The surface covered here is a greasy one: a short loop at the start of the target, one face of the helix that follows, and part of a neighboring strand and loop, with a few charged residues among them. It belongs to signal peptidase I from Mesobacillus foraminis, an enzyme that clips signal peptides from exported proteins; the stretch used may be only one domain. The binder is a nanobody, a single antibody domain that makes contact mainly through three loops, CDR1, CDR2 and CDR3. Everything told here, structures and outcomes alike, is computed by a structure prediction model rather than measured, and real binding may differ.

Target sequence: MLFDQSTVELFKSTIQKDGYLILPSMGNSMFPLIQQGNLCRFVSCQAVEMKKGDVVLYYSKTGQIIAHRFVEMKFMNDTSYFYLKGDTNLGFDAPIKEHQIIGKLVSIQKGDRDVHSNGLALDLWGKLVIAIPALSGILRKYLNCKTHYQF
Starting nanobody: QVQLVESGGGLVQAGGSLRLSCAASGRTSSVIYMGWFRQAPGKEREFVAAIMWSDGSTYYADSVKGRFTISRDNAKNTVYLQMNSLKPEDTAVYYCAAIGFPARGGGKILIDYWGQGTQVTVSS

This is the structural model for those sequences.
């Protein structure tokens, strides 16, 4: 289902006015960091400020708003391409360009708790998930088993 | 699920005012914004103004700040766009939109709902 690109302007306007954008969690691709019912806080993000392991909010060419983990940037044919993946995904998302970047995750509200993305445990998790791709497969298998019990 | 019906468009001279209305029905439990977008002939659709469902905060495109005001009537589930000091550049089809998630269910993506649009024409 295609999301209209003009809505990206609204999200950027929200960040400009408030300093942040809060969105409810979408899907389970960032399990266990982001789970259903979590509220995710994003702030502005310049491409030069992105660091490996940052969770980045972006607009895909297929009309989706996605928050996935930034892995690396490659410069090709005078264009910077950014590679991201979900923590439970085995492969990279389609590469994105700078204009598709909306913001970066800084905190997650989990009920009454706030969990900050720059905490030691979450920084280690980000490095671990990138360094060990098989971990993503294990997480995906766990989620697949869990969904077989939901009707 | 969410149905949006716009009204209030028309022809007006430059410097004039119009008020657009958008009545919503079938509202989703996860609506984040309601607002207005516009598309001029030969141009891409662009953001105009929106109101945050949860707290009533308002957001405006730079091109309309100070001239347009978005508001909400909670009792009628209706969003209004007051457009003042209209310019020929404001000529467009104005669309009401609701942005949020569908009814409860894990794995859902962000969804937008659109009205049919209402024409606003500003003559010089």
């Amino acid at each position: 289902m295609l999301f209209d690109q003009s809505t990206v302007e609204l999200f950027k306007s929200t960040i400009q006015k408030d300093g942040y954008l809060i969105l409810p969690s979408m899907g389970n691709s960032m399990f266990p960091l982001i789970q259903q019912g979590n509220l995710c806080r994003f702030v502005s993000c310049q491409a030069v400020e992105m660091k490996k392991g940052d969770v980045v909010l972006y607009y895909s060419k297929t009309g989706q708003i996605i928050a996935h983990r930034f892995v690396e940037m490659k410069f090709m044919n005078d264009t910077s391409y950014f590679y991201l993946k979900g923590d439970t995904n085995l492969g990279f998302d389609a590469p994105i360009k700078e204009h598709q970047i909306i913001g970066k995750l800084v905190s997650i509200q989990k009920g009454d708790r706030d969990v900050h993305s720059n905490g030691l445990a979450l920084d280690l998790w980000g490095k671990l998930v990138i360094a060990i791709p098989a971990l993503s497969g294990i997480l995906r298998k766990y989620l697949n088993c869990k969904t077989h019990y939901q009707f | 699920q969410v149905q949006l019906v716009e009204s209030g468009g028309g022809l007006v001279q430059a410097g004039g005012s119009l008020r657009l209305s958008c009545a919503a029905s079938g509202r989703t439990s996860s609506v984040i914004y309601m607002g207005w977008f516009r598309q001029a002939p030969g141009k891409e659709r662009e953001f105009v103004a929106a109101i945050m469902w949860s707290d009533g905060s308002t957001y405006y495109a730079d091109s309309v700040k100070g001239r347009f005001t978005i508001s909400r009537d909670n009792a009628k589930n209706t969003v209004y766009l007051q457009m003042n000091s209209l310019k020929p550049e404001d000529t467009a089809v104005y669309y009401c939109a609701a942005i949020g998630f569908p009814a409860r269910g894990g794995g859902k993506i962000l969804i937008d709902y659109w009205g049919q649009g209402t024409q606003v024409t500003v003559s010089s």

Residues are numbered sequentially along each chain. In the starting model, the binder's CDR1 places Ile32 against the target's Pro24 and Tyr33 against Leu10 and Phe11, with a hydrogen bond to Thr14. From CDR2, Tyr59 reaches the helix. CDR3 supplies Ile99, Phe101, Leu110 and Asp112, mostly around Phe3 and Pro24. The framework helps too: Phe47 packs on Glu9 and Leu10, and Arg45 forms a salt bridge with Asp4.

The first step combines Thr58Gln + Tyr59Lys in CDR2 with Gly106Asn in CDR3. Thr58 makes a hydrogen bond to Lys17 through its backbone. Tyr59 packs on Leu10, Thr14, Lys17 and Asp18, and also hydrogen-bonds to Asp18. Gly106 has no steady contact with the target. The trio is predicted to destabilize the complex severely, and the model no longer settles on a placement for the binder. Lysine could still attract Asp18, but it lacks tyrosine's aromatic ring and brings a positive charge near Lys17, which may be part of the problem. The starting design remains the baseline.

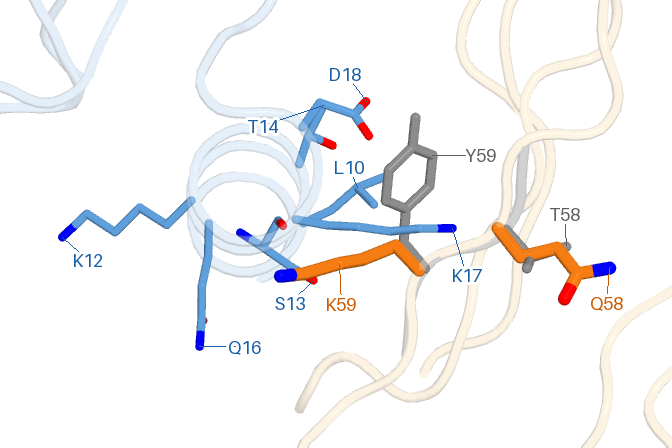
Tyr59Lys and Thr58Gln laid onto the earlier design's pose, with old side chains in gray, new ones in orange and target residues including Leu10, Thr14, Lys17 and Asp18 in blue. Throughout, dashed lines are the polar contacts of just the one model drawn; the text counts only contacts that most of the models share.

Next come Tyr33Ala in CDR1 and Gly105Thr + Asp112Gln in CDR3. Tyr33 holds Leu10, Phe11 and Thr14; Gly105 touches nothing steadily; Asp112 packs on Phe3 and hydrogen-bonds to the backbone of Asp4. This variant comes out far behind in the prediction, again without a reliable pose. Alanine is too small to replace the tyrosine's packing and has no hydroxyl for the bond to Thr14, a likely contributor, though the three changes can't be separated. The baseline stands.

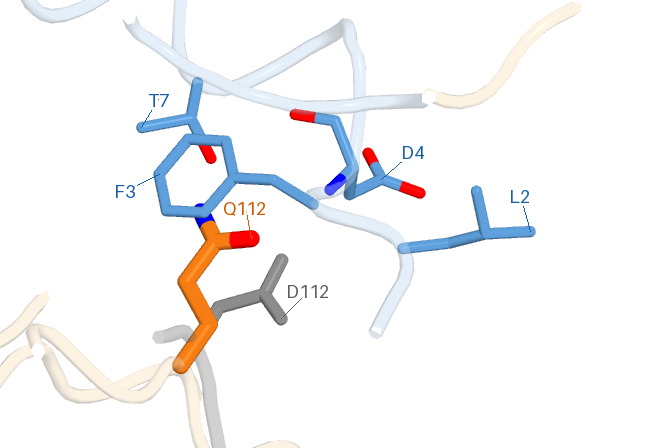
Asp112Gln laid onto the earlier design's pose, near the target's Leu2, Phe3, Asp4 and Thr7.

The third step pairs Ile32Phe in CDR1 with Lys108Tyr in CDR3. Ile32 rests on Pro24, while Lys108 only grazes Met26 and Gly27. The pair is predicted to bind much more weakly, and no trustworthy arrangement emerges. Both new side chains are aromatic and bulkier than an isoleucine, so crowding is possible, but the contacts don't explain the size of the drop. The baseline is unchanged.

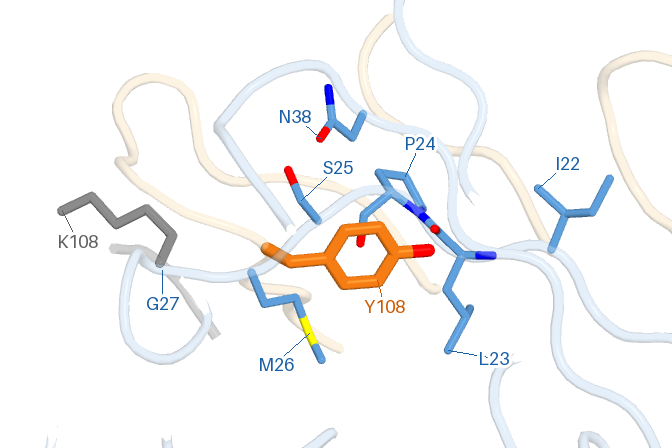
Lys108Tyr laid onto the earlier design's pose, near the target's Pro24, Met26 and Gly27.

Step four returns to CDR1 with Ile32Leu + Tyr33Ser, affecting the contact with Pro24 and the cluster of Leu10, Phe11 and Thr14. It is a far poorer predicted binder than the baseline, and its pose is lost as well. Serine keeps a hydroxyl but not the ring, which suggests that polarity alone can't stand in for tyrosine here. The leucine swap is milder on paper, yet its share is unknown. Nothing is carried forward.

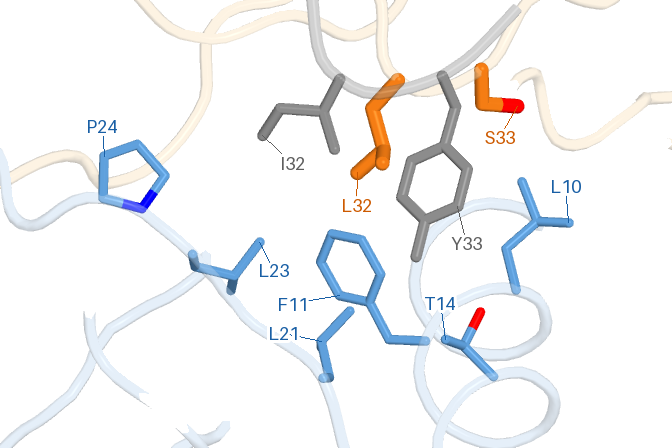
Tyr33Ser and Ile32Leu beside the target's Leu10, Phe11, Thr14 and Pro24.

Step five stays within CDR3: Gly106Asp + Ile111Tyr + Asp112Ile. Gly106 is free of the target, Ile111 brushes Met1 and Phe3, and Asp112 has its packing on Phe3 and its bond to the backbone of Asp4. This time the prediction favors the variant, which comes out plainly ahead. Ile112 now packs on Leu2 and Phe3, and the framework's Trp114 gains a hydrogen bond to the backbone of Leu2 along with packing on Thr7. Some contacts disappear, including that of Ile32 with Pro24. A greasy residue at 112 probably suits this greasy stretch better than a charged one, though the mutations arrive together. All three join the baseline.

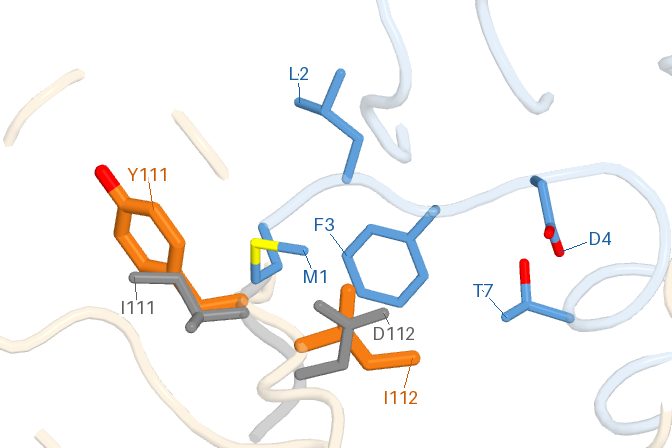
Asp112Ile and Ile111Tyr near the target's Met1, Leu2, Phe3 and Asp4.

Step six tries Met52Arg in CDR2 and Gly105Tyr in CDR3. In the baseline, Met52 lightly meets Thr14 and Gly105 lightly meets Met26. The double mutant is predicted to bind more tightly, again by a clear margin. Arg52 forms a salt bridge with Asp18, Tyr105 packs on Met26 and Gly27 and hydrogen-bonds to Asn28, and Ile32 regains Pro24. Opposite charges at 52 and 18 offer a simple partial explanation; how much each mutation gives is unresolved. Both are kept.

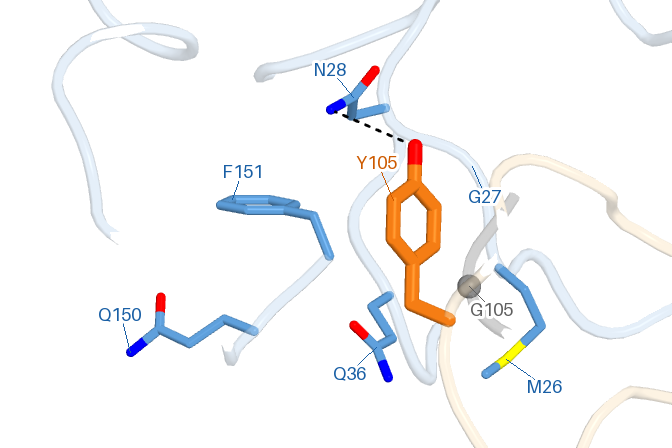
Gly105Tyr near the target's Met26, Gly27 and Asn28.

In step seven, the CDR3 mutations are Asp106Thr + Ile109Glu. Asp106 has no steady contact, and Ile109 makes only passing ones, among them Pro24, Met26 and Ile65. The prediction barely moves, so the baseline stays. Yet the contacts do change: Glu109 packs on Ser25, hydrogen-bonds to it and also bonds to the backbone of Met26 and Gly27, while Ile32 loses Pro24. The new polar contacts may simply be offset by what is lost.

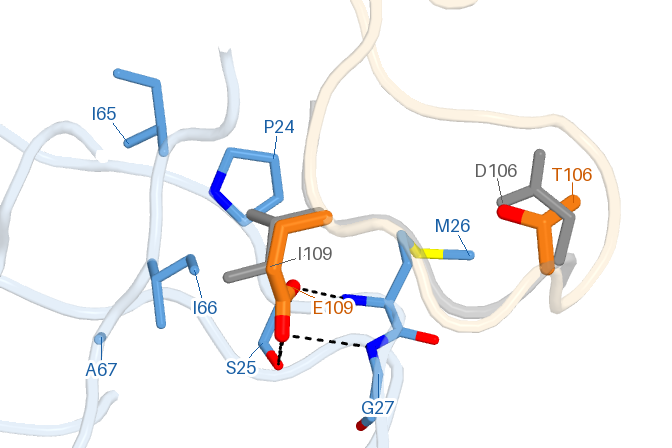
Ile109Glu and Asp106Thr near the target's Ser25, Met26 and Gly27.

Step eight revisits CDR2 with Thr58Arg + Tyr59Glu. Thr58 still offers its backbone bond to Lys17; Tyr59 still packs on Thr14, Lys17 and Asp18 and hydrogen-bonds to Asp18. The result is a much poorer predicted binder with no dependable pose. Glutamate places a negative charge where the tyrosine met Asp18, so repulsion is a reasonable suspicion, although Arg58 may matter too. The baseline holds.

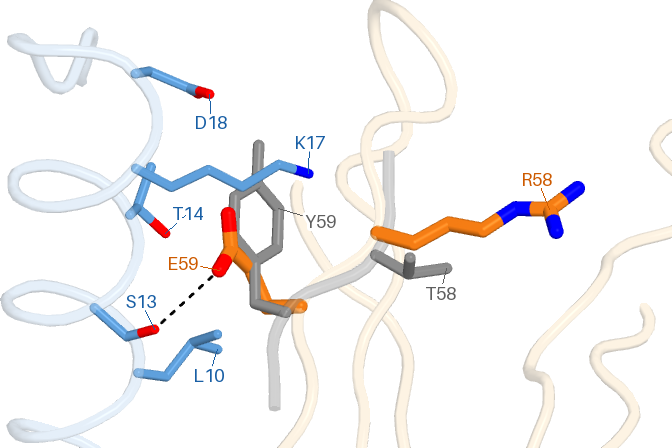
Tyr59Glu and Thr58Arg near the target's Thr14, Lys17 and Asp18.

Step nine combines Tyr33Trp in CDR1 with Ala50Val in CDR2. Tyr33 contacts Leu10, Phe11 and Thr14, and Ala50 sits on Leu10. The pair is predicted to destabilize the complex strongly. Trp33 packs on Phe11, Leu21 and Leu23 but gives up Leu10 and the hydrogen bond to Thr14; Val50 keeps Leu10. Nearby, Phe47 loses its contacts with Glu9. Both replacements are larger, so they may push the binder out of its earlier fit. They are not adopted.

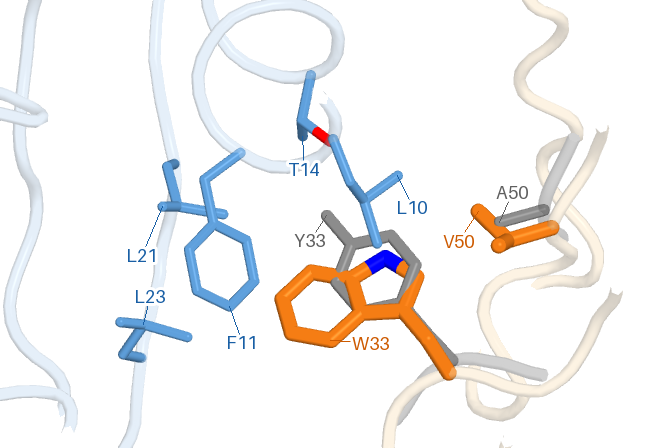
Tyr33Trp and Ala50Val near the target's Leu10, Phe11, Thr14, Leu21 and Leu23.

Step ten joins Tyr33His with Arg52Thr, touching the same tyrosine cluster and the salt bridge to Asp18. It falls far behind the baseline in the prediction, and the binder's placement becomes uncertain. Histidine is aromatic but smaller and more polar than tyrosine, while threonine has no charge to offer Asp18. Either loss could contribute, and the baseline remains as it was.

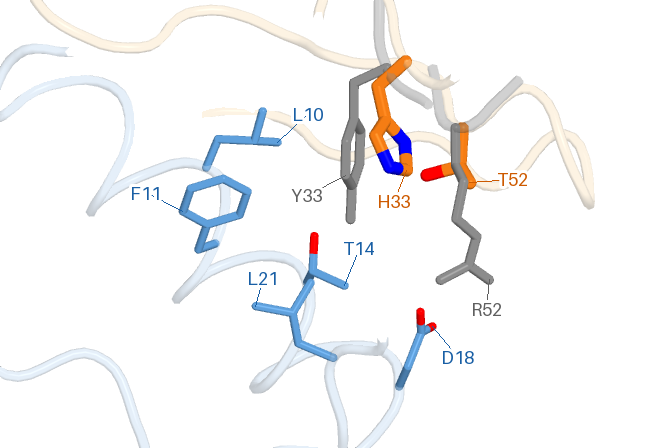
Tyr33His and Arg52Thr laid onto the earlier design's pose, near the target's Leu10, Phe11, Thr14 and Asp18.

Step eleven pairs Tyr59Arg in CDR2 with Leu110Ser in CDR3. Tyr59 has its familiar hold on Thr14, Lys17 and Asp18, and Leu110 packs on Phe3 and Leu23. Expected binding weakens greatly, with no pose to rely on. Serine is small and polar, a poor match for the greasy pair under Leu110, but the arginine change may be equally to blame. The baseline is retained.

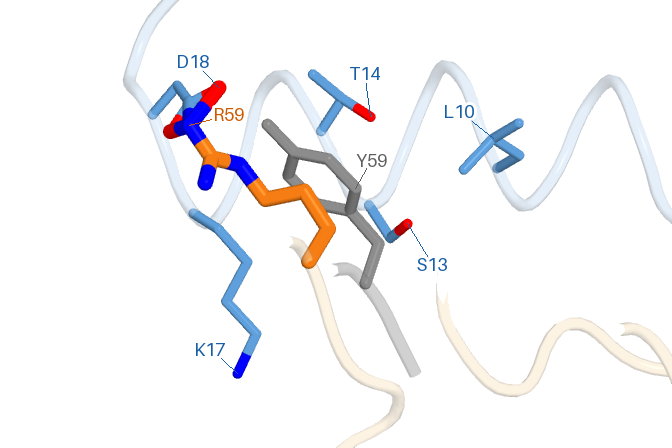
Tyr59Arg near the target's Thr14, Lys17 and Asp18.

Step twelve moves a hydroxyl in each direction within CDR3: Phe101Tyr + Tyr111Phe. Phe101 packs on Pro24, and Tyr111 just reaches Phe3. The modelled outcome is essentially level. Tyr101 keeps Pro24 and adds Met26, while Phe111 still only skims Phe3. Since both positions stay aromatic, a small effect is unsurprising. The baseline doesn't change.

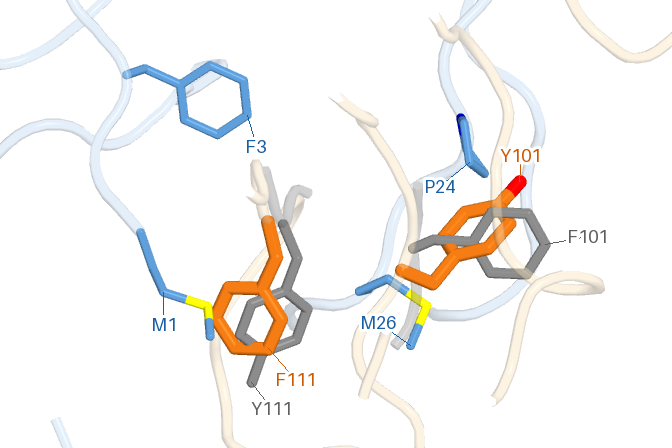
Phe101Tyr and Tyr111Phe near the target's Phe3, Pro24 and Met26.

Step thirteen brings Ile99Leu + Tyr113Pro, also in CDR3. Ile99 packs on Phe3; Tyr113 makes a faint contact with Met1. The variant comes out behind, plainly but not drastically. Leu99 holds Phe3 and adds Phe11, whereas Pro113 has no steady contact and neighboring Trp114 loses its bond to the backbone of Leu2. Proline's rigidity may disturb this end of the loop. Neither mutation is carried on.

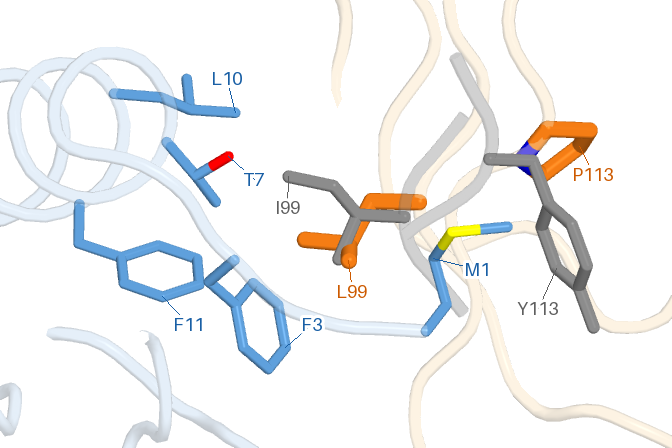
Ile99Leu and Tyr113Pro near the target's Met1, Phe3 and Phe11.

Step fourteen mutates Asp55Ser in CDR2 and Pro102Val in CDR3. Asp55 has no steady contact, and Pro102 packs on Met26. The pair is a plainly better predicted binder. Neither new side chain touches the target steadily; the gains lie elsewhere. Asp106 and Lys108 form backbone-to-backbone hydrogen bonds with Asn28 and Gly27, and Arg52 trades its salt bridge with Asp18 for a bond to the backbone of Ile22. Losing a rigid proline may let CDR3 settle differently, but that is only an inference. Both mutations enter the baseline.

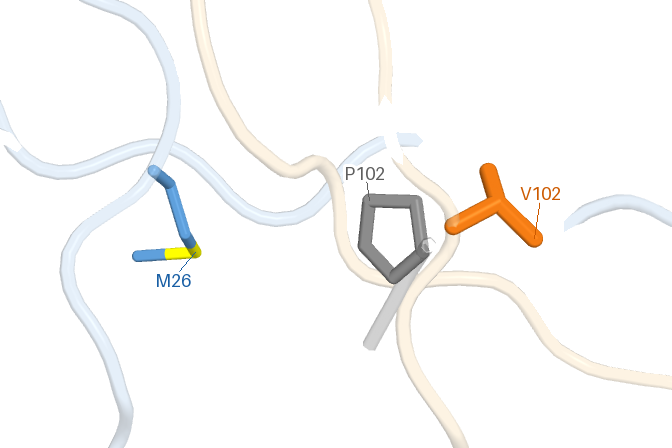
Pro102Val near the target's Met26.

Step fifteen changes Val31Ile in CDR1 and Ile99Val + Ile109Arg in CDR3. Only Ile99, on Phe3, has a steady contact beforehand. The trio is predicted to be neither better nor worse in any meaningful way. Val99 keeps Phe3, Arg109 merely grazes Gln64, and Tyr113 now packs on Met1. Valine is close to isoleucine in size and greasiness, which fits the quiet result. The baseline is left alone.

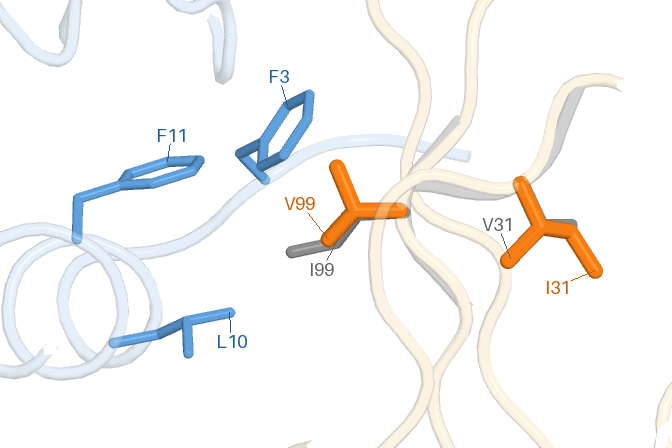
Ile99Val and Val31Ile near the target's Phe3, Leu10 and Phe11.

Step sixteen gathers Ile99Leu + Tyr111Ile + Ile112Met in CDR3, where the old residues pack on Phe3, on Met1, and on Leu2 and Phe3 respectively. Again the prediction is about even. Leu99 reaches Phe3 and Phe11, Met112 holds Phe3 and Thr7, and Ile111 has only light contacts. Lys108 gains Pro24, while Trp114 loses its bond to Leu2 and Tyr33 loses Phe11. All three replacements are greasy, so the character of the patch is largely preserved. The baseline stays put.

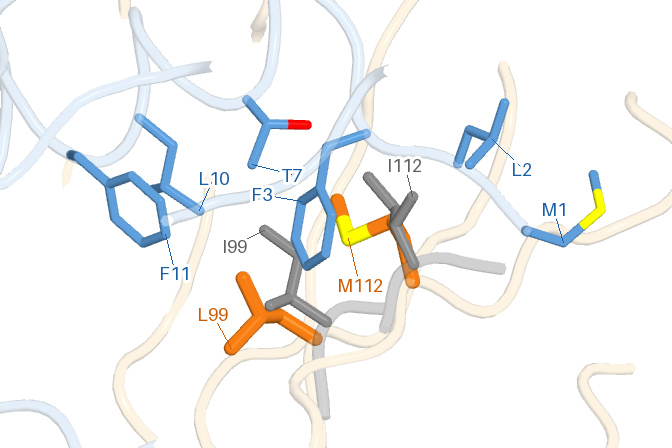
Ile112Met and Ile99Leu near the target's Leu2, Phe3, Thr7 and Phe11.

The overall best is therefore the design from step fourteen, which carries Met52Arg, Asp55Ser, Pro102Val, Gly105Tyr, Gly106Asp, Ile111Tyr and Asp112Ile. It is predicted to bind far more tightly than the start, with a confidently modelled interface.

Final nanobody: QVQLVESGGGLVQAGGSLRLSCAASGRTSSVIYMGWFRQAPGKEREFVAAIRWSSGSTYYADSVKGRFTISRDNAKNTVYLQMNSLKPEDTAVYYCAAIGFVARYDGKILYIYWGQGTQVTVSS

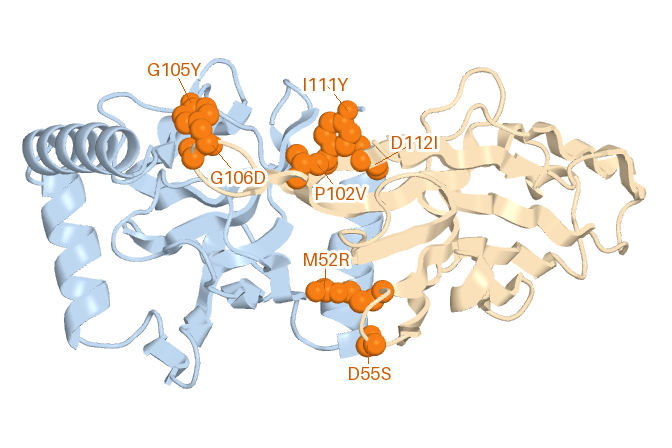
The whole final complex, with the target in pale blue, the binder in pale orange and the side chains that differ from the start as orange spheres.

What does this target want from a binder? The predictions favor tyrosine at 33, set against Leu10, Phe11 and Thr14: alanine, serine, tryptophan and histidine all come out far behind, though always alongside another mutation. Tyrosine at 59 looks similarly valuable beside Thr14, Lys17 and Asp18, since variants with lysine, glutamate or arginine all fare badly, again in company. Around Leu2 and Phe3, greasy side chains suit positions 99, 110 and 112. Position 99 accepts isoleucine or valine, and leucine too in one combination; 112 accepts isoleucine or methionine. An aromatic at 101 serves Pro24.

Arginine at 52 is a sensible choice, able to reach Asp18 or the backbone of Ile22, and tyrosine at 105 arrives in the same favorable step. Position 109 is more forgiving. The predictions advise against small or charged replacements for the two key tyrosines, and against giving up the greasy contacts near Phe3. They also urge caution with Ile32, Lys108 and proline at 113, where the variants tried do worse but the cause isn't isolated.